# A nanobody against arsenate reductase, mutant by mutant

The target was arsenate reductase from Noviherbaspirillum sp. Root189.

Target sequence: MTITIYHNRRCSKSHEALERVTHFASLHHQEVNVVDYLDTPLNFTQLQALQRQLGVSARDLVRANEEEYMTLRLDQADEHALLQALAATPKLLQRPIVVVDEKAIIARPPELLDTFLSAS

Starting nanobody, numbered sequentially along the chain: QVQLVESGGGLVQAGGSLRLSCVVSGSNFKNAYLGWYRQAPGKQRELVAAIFSSGDTSYVDSVKGRFTISKDNAKKTVYLQMNSLKPEDTADYFCNLHDIVSGSPPVWGQGTQVTVSS

This is the structural model for those sequences.
């Protein structure tokens, strides 16, 4: 079983989420796939899949506090345009995100992982 | 170079207590994942307790309520308070530091022996 985490190295919640995933994987002899989404951005198809695994709207994937949210007029964008913007401007992506099989969670706060990983 | 030095092991009767210490040098201690592991003869090394960079802790079921992990950032020291010790707790105990965000491999101490006699 592989646990995938999308993180930003400069985000404290991403740091804590990465620690929790790594801890859980060590206890349960599972593999961890660590993705720095700024270095290895998700394409449109990958973002659609992630949205389905999370069970959220594309707007829930977008960080509204980023400057690019306003400069790209994302407050007016539809679902397709939001996913295109995320593919083109990875810093807009909400993080951390943890994926196990067909399920995913936005780990904000990171403590949500304690239940999410145990239920998987 | 990161170095970990464990101390506090020894021989103790069942029901007794020990406090292990691990002094860390050459690292970003307060932002690291820190753990205590143990290895009994002929067995694999297993996690006992961990303390996350946030200060949150995690324990394996066999030690919950008996062991407490803690740290002192100023002294760069991680502790394991072991109470109500059982013969099954007999093992070499190892301190571990992992700066997970840096991608560096975990660093291990040389270990300290704990022997619990009945």
């Amino acid at each position: 079983m592989t646990i995938t985490i999308y993180h930003n190295r400069r985000c404290s919640k991403s740091h804590e989420a990465l620690e929790r995933v790594t801890h859980f994987a060590s206890l349960h002899h599972q593999e961890v796939n660590v993705v720095d989404y700024l270095d290895t951005p998700l394409n449109f198809t990958q973002l659609q899949a992630l949205q389905r695994q999370l069970g959220v709207s594309a707007r829930d994937l977008v960080r509204a506090n980023e400057e690019e949210y306003m400069t790209l007029r994302l407050d007016q964008a539809d679902e397709h345009a939001l996913l295109q913007a995320l593919a083109a401007t990875p810093k807009l992506l909400q993080r951390p995100i943890v994926v196990v099989d067909e399920k995913a969670i936005i780990a904000r706060p990171p403590e949500l992982l304690d239940t999410f990983l145990s239920a998987s | 170079q990161v170095q970990l030095v464990e101390s506090g092991g020894g021989l103790v009767q069942a029901g007794g207590s020990l406090r292990l210490s691990c002094v860390v040098s050459g690292s970003n201690f307060k932002n690291a994942y820190l753990g205590w592991y143990r290895q009994a003869p002929g067995k694999q090394r297993e996690l006992v307790a961990a303390i996350f960079s946030s200060g949150d802790t995690s324990y394996v079921d066999s030690v919950k309520g008996r062991f407490t992990i803690s740290k002192d950032n100023a002294k760069k020291t991680v502790y394991l308070q072991m109470n109500s010790l059982k013969p099954e707790d007999t093992a070499d105990y190892f301190c571990n530091l992992h700066d997970i965000v840096s991608g560096s491999p975990p660093v291990w101490g040389q270990g300290t022996q704990v022997t619990v006699s009945s």

The structures and binding outcomes here are all computed predictions, with no experimental measurements behind them.

## 1. Mutant I100H

With I100H, the binder was predicted to hold the target more tightly. In CDR3, I100 had rested against L18, E19 and T22 on a helical face of the target, and histidine kept the same partners. A flat, partly polar ring may have suited this mix of greasy and polar side chains, though the unchanged contacts did not explain the gain. This mutant became the baseline.

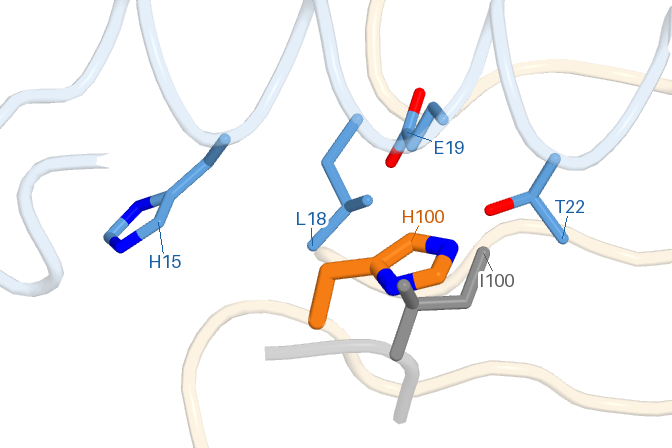
I100H beside target H15, L18, E19 and T22, with the old side chain in gray, the new one in orange and target residues in blue. Each close-up shows one of several predicted models, with close polar atoms joined by dashes; the text follows the consensus of the predictions, so the two can differ.

## 2. Mutant D56S

For D56S, predicted binding was lower. D56, in CDR2, had formed a salt bridge with target R20 while also lying near the like charge of target E111. Serine made no lasting contact with the target. In this setting, the attraction to the arginine was probably worth more than relief from the glutamate, and the baseline kept its aspartate.

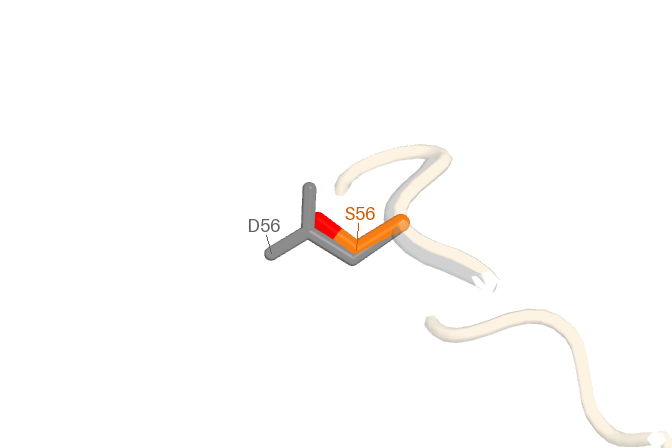
D56S, with the old binder superposed on the new pose and no target residue near enough to draw.

## 3. Mutant Y33W

Given Y33W, the binder was expected to fall short of the baseline. Y33, in CDR1, had lain against target E19 and H23 and hydrogen-bonded to the histidine. Tryptophan preserved both packing contacts but lost the bond. Its ring nitrogen sits quite differently from a tyrosine hydroxyl, and presumably could not reach the same partner in this arrangement. The change was set aside.

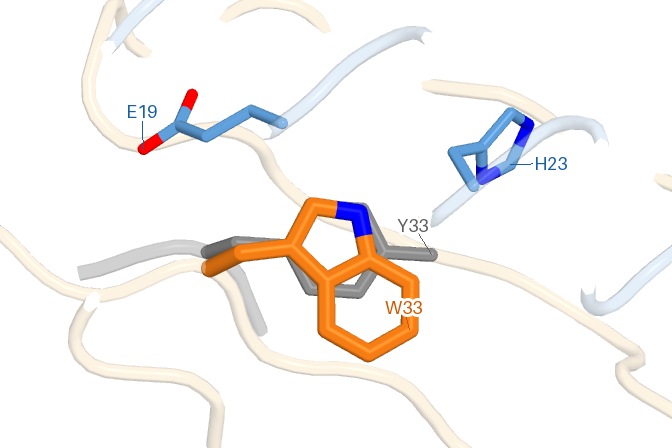
Y33W with target E19 and H23.

## 4. Mutant S54D/H100R

The prediction for S54D/H100R was a large drop in binding. Binder S54 in CDR2 had only grazed target R20, while H100 had leaned on target L18, E19 and T22. After the changes, the binder could not be placed reliably. On paper, each new charge had an opposite one nearby, but pairing charges means stripping water from both, which may have cost too much. Neither change could be blamed separately, and neither was kept.

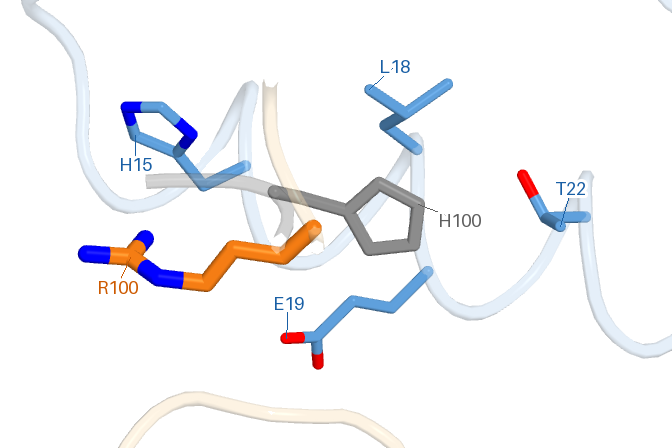
The H100R change among target H15, L18, E19 and T22.

## 5. Mutant H98R

The computed affinity of H98R came out about even with the baseline. H98, in CDR3, had brushed target T22, and the longer arginine brushed both T22 and S26 without settling against either. A side chain so loosely engaged probably had little to gain or lose, and histidine stayed.

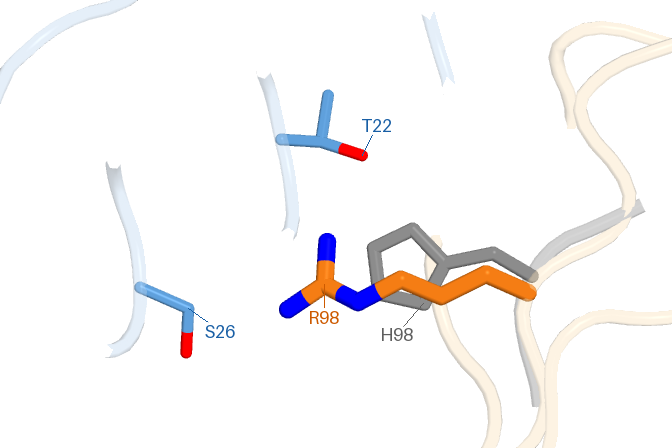
H98R near target T22 and S26.

## 6. Mutant F52K

With F52K, the binder appeared in the model to bind far less tightly. The ring of F52, in CDR2, had covered target E19, R20 and H23, and with lysine there was no dependable binding pose. Charged residues such as glutamate and arginine still have hydrocarbon stems, and these probably favored a nonpolar cover over another charge. The baseline was unchanged.

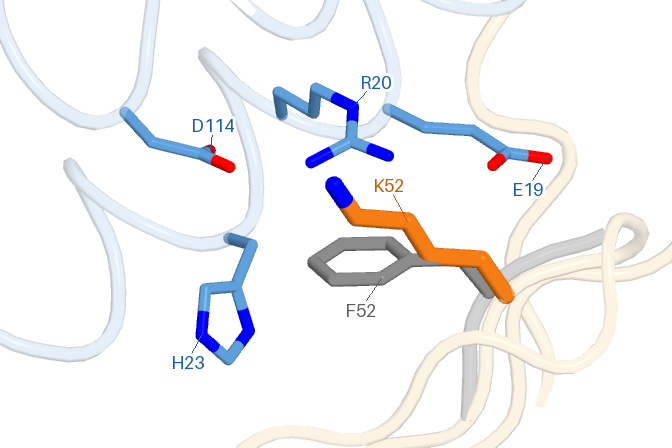
F52K overlaid on the earlier pose, with target E19, R20, H23 and D114.

## 7. Mutant Y33D

For Y33D, computed binding was much lower. The tyrosine's packing and hydrogen bond at target H23 gave way to a complex too uncertain to interpret. Aspartate removed the ring and would have put a negative charge beside target E19, the tyrosine's other partner. Either could have been costly, and the change was dropped.

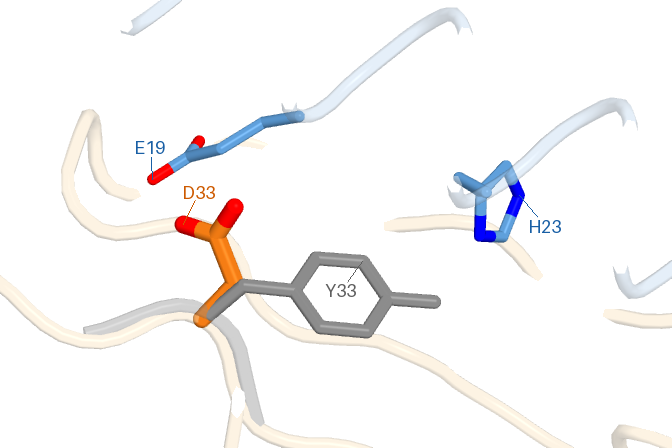
Y33D superposed on the earlier pose, beside target E19 and H23.

## 8. Mutant F52T

Given F52T, the binder was expected to fall far below the baseline, and it was not kept. No convincing placement emerged. Threonine is short and partly polar, and could hardly span target E19, R20 and H23 as the ring had. Taken with lysine, this suggested that binder position 52 needed a sizeable hydrophobic side chain.

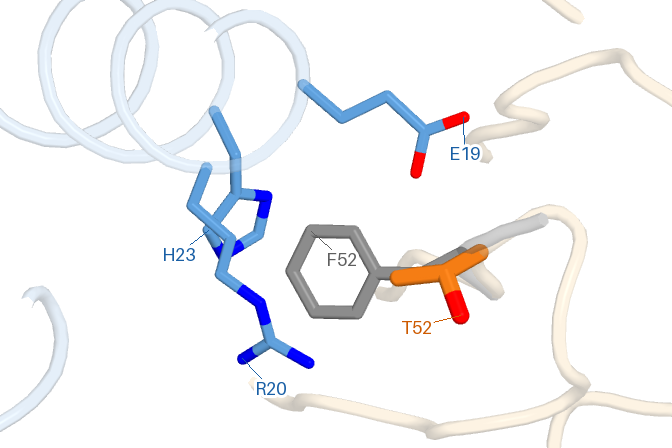
F52T set onto the earlier pose, with target E19, R20 and H23.

## 9. Mutant Y33F/S58L/H98Y

Y33F/S58L/H98Y was predicted to reduce binding sharply. Binder Y33 and the CDR2 residue S58 had each lain against target H23 and hydrogen-bonded to it, whereas H98 had only skimmed target T22. The mutant had no trustworthy pose and was discarded. Removing both hydroxyls that served one histidine was a plausible cause, but three simultaneous changes could not establish it.

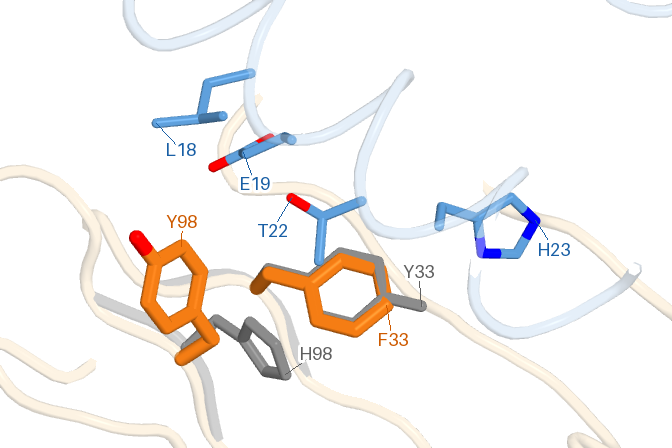
The Y33F and H98Y changes overlaid on the earlier pose, with target L18, E19, T22 and H23.

## 10. Mutant S53P

The modelled affinity of S53P came out far behind the baseline. S53, in CDR2, had hydrogen-bonded to target E19 through both its backbone and its side chain. Proline has neither an amide hydrogen nor a hydroxyl to offer a carboxylate, and it restricts the loop's shape as well. That probably explained why the binder no longer found a clear position. Serine was retained.

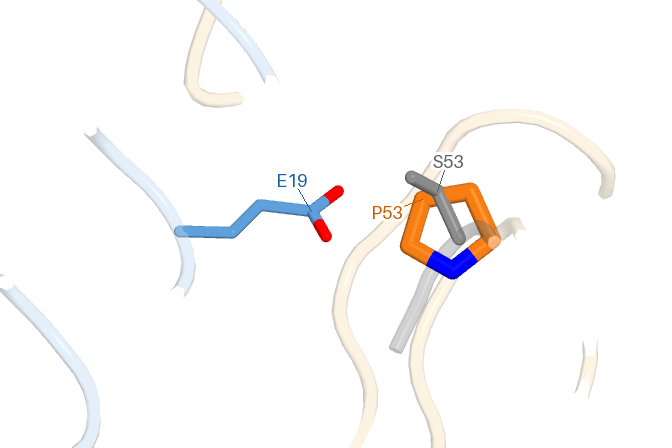
S53P placed on the earlier pose, next to target E19.

## 11. Mutant Y33F

With Y33F alone, the binder was predicted to bind much less tightly. Deleting only the hydroxyl that had bonded to target H23 left the docking uncertain, although a ring remained available for target E19 and H23. Tryptophan had also lost that bond and suffered less, so perhaps its greater surface or its polar nitrogen partly compensated. Tyrosine stayed in the baseline.

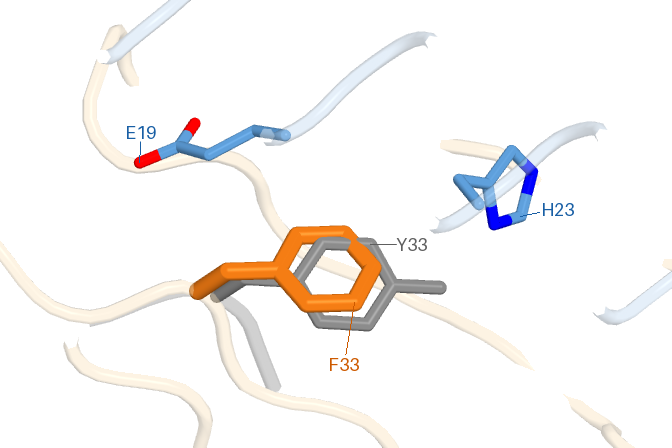
Y33F alongside target E19 and H23.

## 12. Mutant A50S

For A50S, predicted binding was far lower. A50, in CDR2, had made only glancing contact with target H23, yet the serine mutant could not be docked with any certainty. So faint a contact did not explain so large a loss, though a hydroxyl may have been awkward to bury there. The alanine was kept.

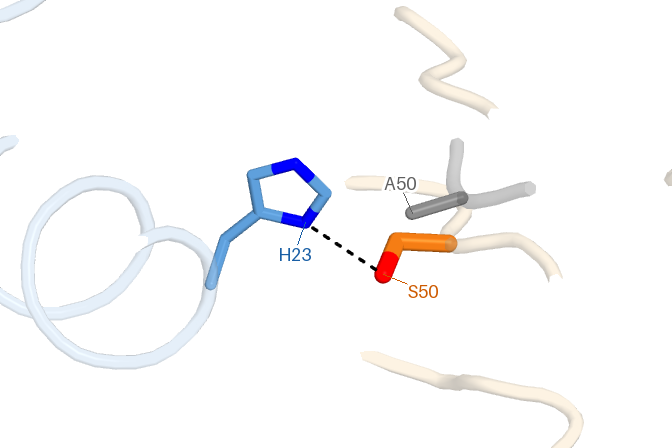
A50S near target H23.

## 13. Mutant D56Q/H100F

Given D56Q/H100F, the binder was expected to surpass the baseline. Phenylalanine kept the histidine's contacts with target L18, E19 and T22 and added target H15, while framework residue L47 of the binder gained a contact with target S26. Glutamine gave up both the salt bridge to target R20 and the unfavorable proximity to target E111, and formed nothing persistent in their place.

The broader hydrophobic coverage at position 100 was an attractive explanation, but neither change was tested alone. The salt bridge, at least, was dispensable in this combination. Both changes entered the baseline.

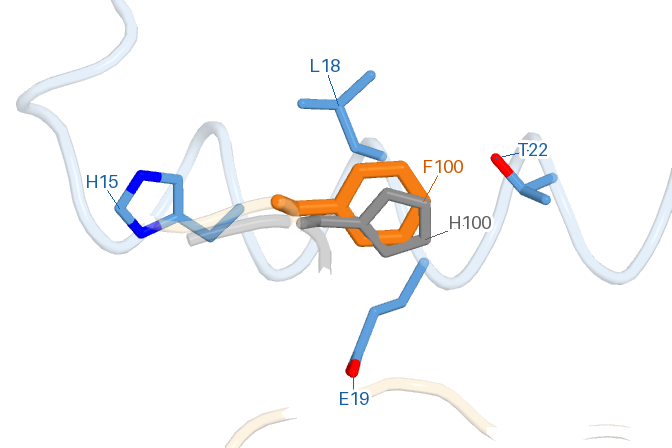
The H100F change against target H15, L18, E19 and T22.

## 14. Mutant Y33W/F52L/F100L

Y33W/F52L/F100L was predicted to enhance binding greatly. W33 kept the tyrosine's contacts with target E19 and H23, extended to T22 and S26, and this time did hydrogen-bond to H23. L52 covered target E19 and H23, as F52 had in the baseline. L100 held on to target L18 and E19 but released H15 and T22. Elsewhere in the binder, the backbone of V101 in CDR3 gained a hydrogen bond to H7 on a target strand, while framework Y37 stopped packing against target S26, and S58 against target H23.

Tryptophan alone had been a predicted loss on an earlier baseline, so context evidently mattered. The two smaller leucines may have let the large ring settle along the helix, though the credit belonged to the set. All three changes were carried forward.

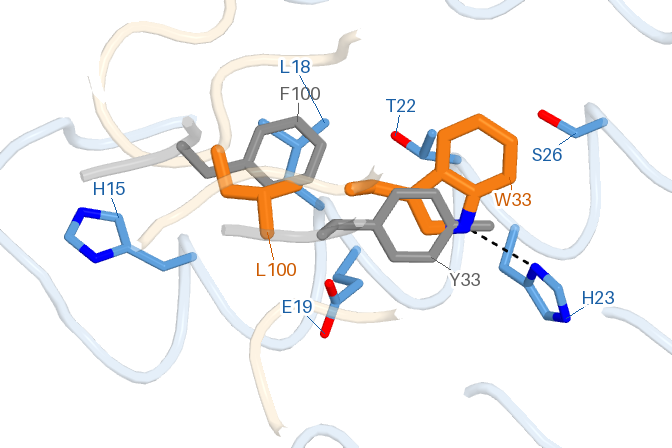
The Y33W and F100L changes with target H15, L18, E19, T22, H23 and S26.

## 15. Mutant L52V/S53G/V101S

The computed affinity of L52V/S53G/V101S came out far behind the new baseline, with no reliable pose. Valine shortened the side chain covering target E19 and H23, glycine removed a hydroxyl bonded to target E19, and serine replaced the nonpolar group resting on target H15. The backbone bonds to target E19 and H7 remained chemically possible, so lost side-chain contacts or a looser CDR2 seemed likelier causes. None of the changes was kept.

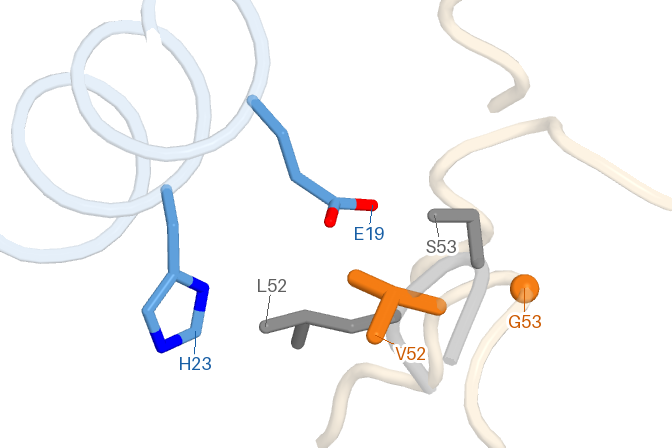
The L52V and S53G changes superposed on the earlier pose, with target E19 and H23.

## 16. Mutant W33M

With W33M, the binder appeared in the model to bind far less tightly. Tryptophan had spanned target E19, T22, H23 and S26 and bonded to H23, whereas methionine gave no credible complex. It is hydrophobic but flexible, with no ring and no hydrogen-bond donor. Together with the other substitutions here, this pointed to a need for an aromatic ring bearing a polar group. W33 stayed.

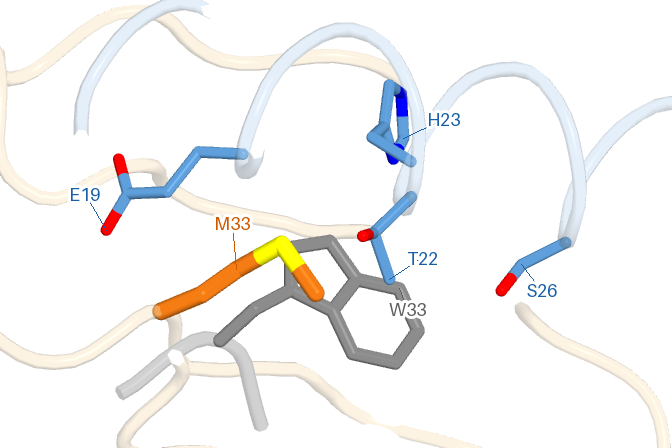
W33M with target E19, T22, H23 and S26.

## 17. Mutant A32D/S53P/S102I

For A32D/S53P/S102I, modelled binding was much lower, and the binder's position was unresolved. A32 in CDR1 had lightly touched target E19, and S102 in CDR3 had grazed target H7 and R9. Proline again removed the groups through which S53 bonded to target E19, which had been damaging by itself, and aspartate may have added repulsion from that glutamate. Little could be concluded about the isoleucine, and the baseline stood.

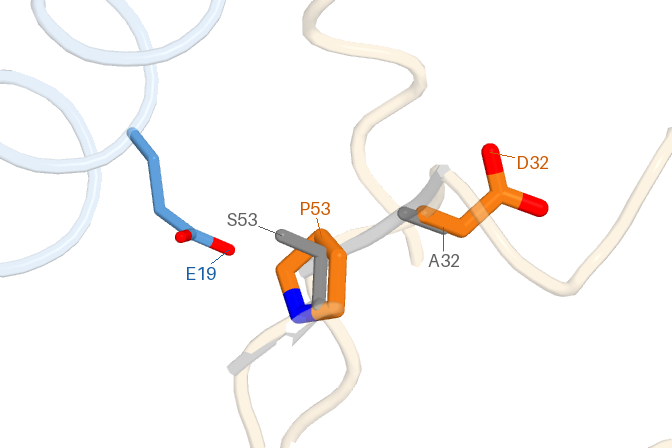
The S53P and A32D changes overlaid on the earlier pose, beside target E19.

## 18. Mutant D99K/S102W/G103Y

Given D99K/S102W/G103Y, all in CDR3, the binder was expected to fall far short of the baseline. K99 only brushed target L18, as the aspartate had. W102 lay against R9 in a target loop, replacing the serine's light touches on H7 and R9. Y103 rested on V34 in a target strand, where glycine had skimmed H7, L18 and V34. Meanwhile, binder L52 lost its contact with target H23.

The new peripheral contacts therefore did not pay. The bulky rings may have shifted the binder or strained a loop that relied on glycine's flexibility, and the mutant was set aside.

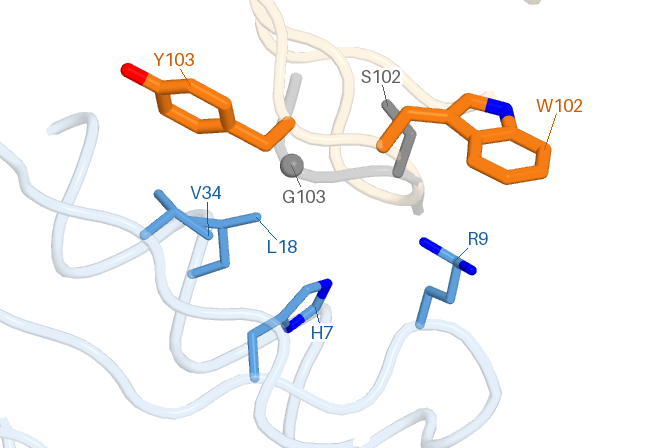
The G103Y and S102W changes with target H7, R9, L18 and V34.

## 19. Mutant L52I/S58L/V101A

L52I/S58L/V101A was predicted to reduce binding severely, and it yielded no well-defined complex. Isoleucine altered the shape of the side chain over target E19 and H23, leucine removed the hydroxyl that bonded to target H23, and alanine trimmed the group resting on target H15. Any of these could have contributed, and none was adopted.

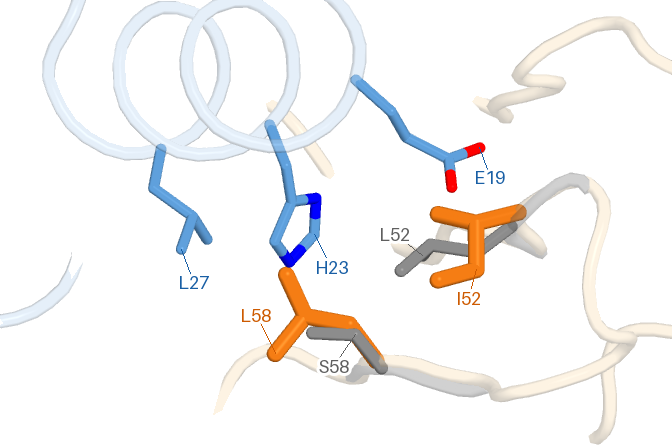
The S58L and L52I changes set onto the earlier pose, with target E19, H23 and L27.

## What the predictions favor

The best design was mutant 14, which differed from the start by Y33W/F52L/D56Q/I100L. It was predicted to bind far better than the starting nanobody, with a confidently modelled interface.

Final sequence: QVQLVESGGGLVQAGGSLRLSCVVSGSNFKNAWLGWYRQAPGKQRELVAAILSSGQTSYVDSVKGRFTISKDNAKKTVYLQMNSLKPEDTADYFCNLHDLVSGSPPVWGQGTQVTVSS

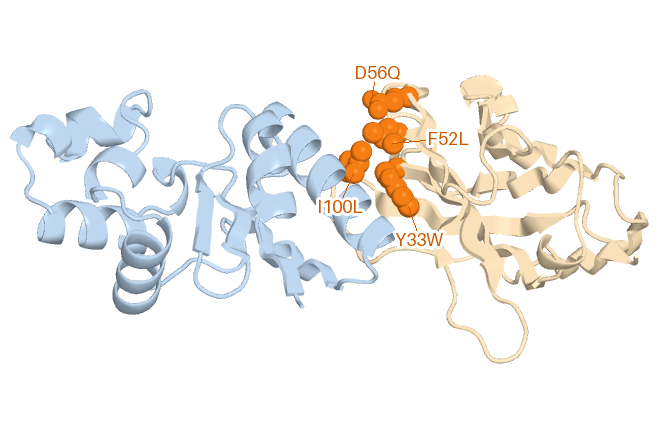
The whole final complex, with the target in pale blue, the binder in pale orange and the side chains that differ from the start as orange spheres.

The predictions favored a binder lying along the target's helical face from H15 to L27, anchored at E19 and H23. Binder position 33 needed an aromatic ring able to hydrogen-bond to H23: tyrosine at first, then tryptophan alongside leucines at 52 and 100. Position 52 called for a hydrophobic cover over E19 and H23, while position 100 accepted several uncharged side chains against L18 and E19. Binder S53 held target E19 through backbone and hydroxyl, and S58 supplied another bond to target H23.

Around that center, binder V101 rested on target H15 and bonded through its backbone to H7, and binder H98 lay against target T22. From the framework, Y37 hydrogen-bonded to target S26, and L47 covered S26 and L27. The salt bridge to target R20 helped early but was absent from the best design.

The predictions argued against phenylalanine, aspartate or methionine at binder position 33, lysine or threonine at 52, serine at 50 and proline at 53. Valine or isoleucine at 52, leucine at 58, arginine at 100, smaller residues at 101 and bulky rings at 102 and 103 fared badly only in combinations, so those cautions were less certain. Neighboring side chains were best judged together, since the same tryptophan that hurt alone belonged to the design with the highest predicted affinity.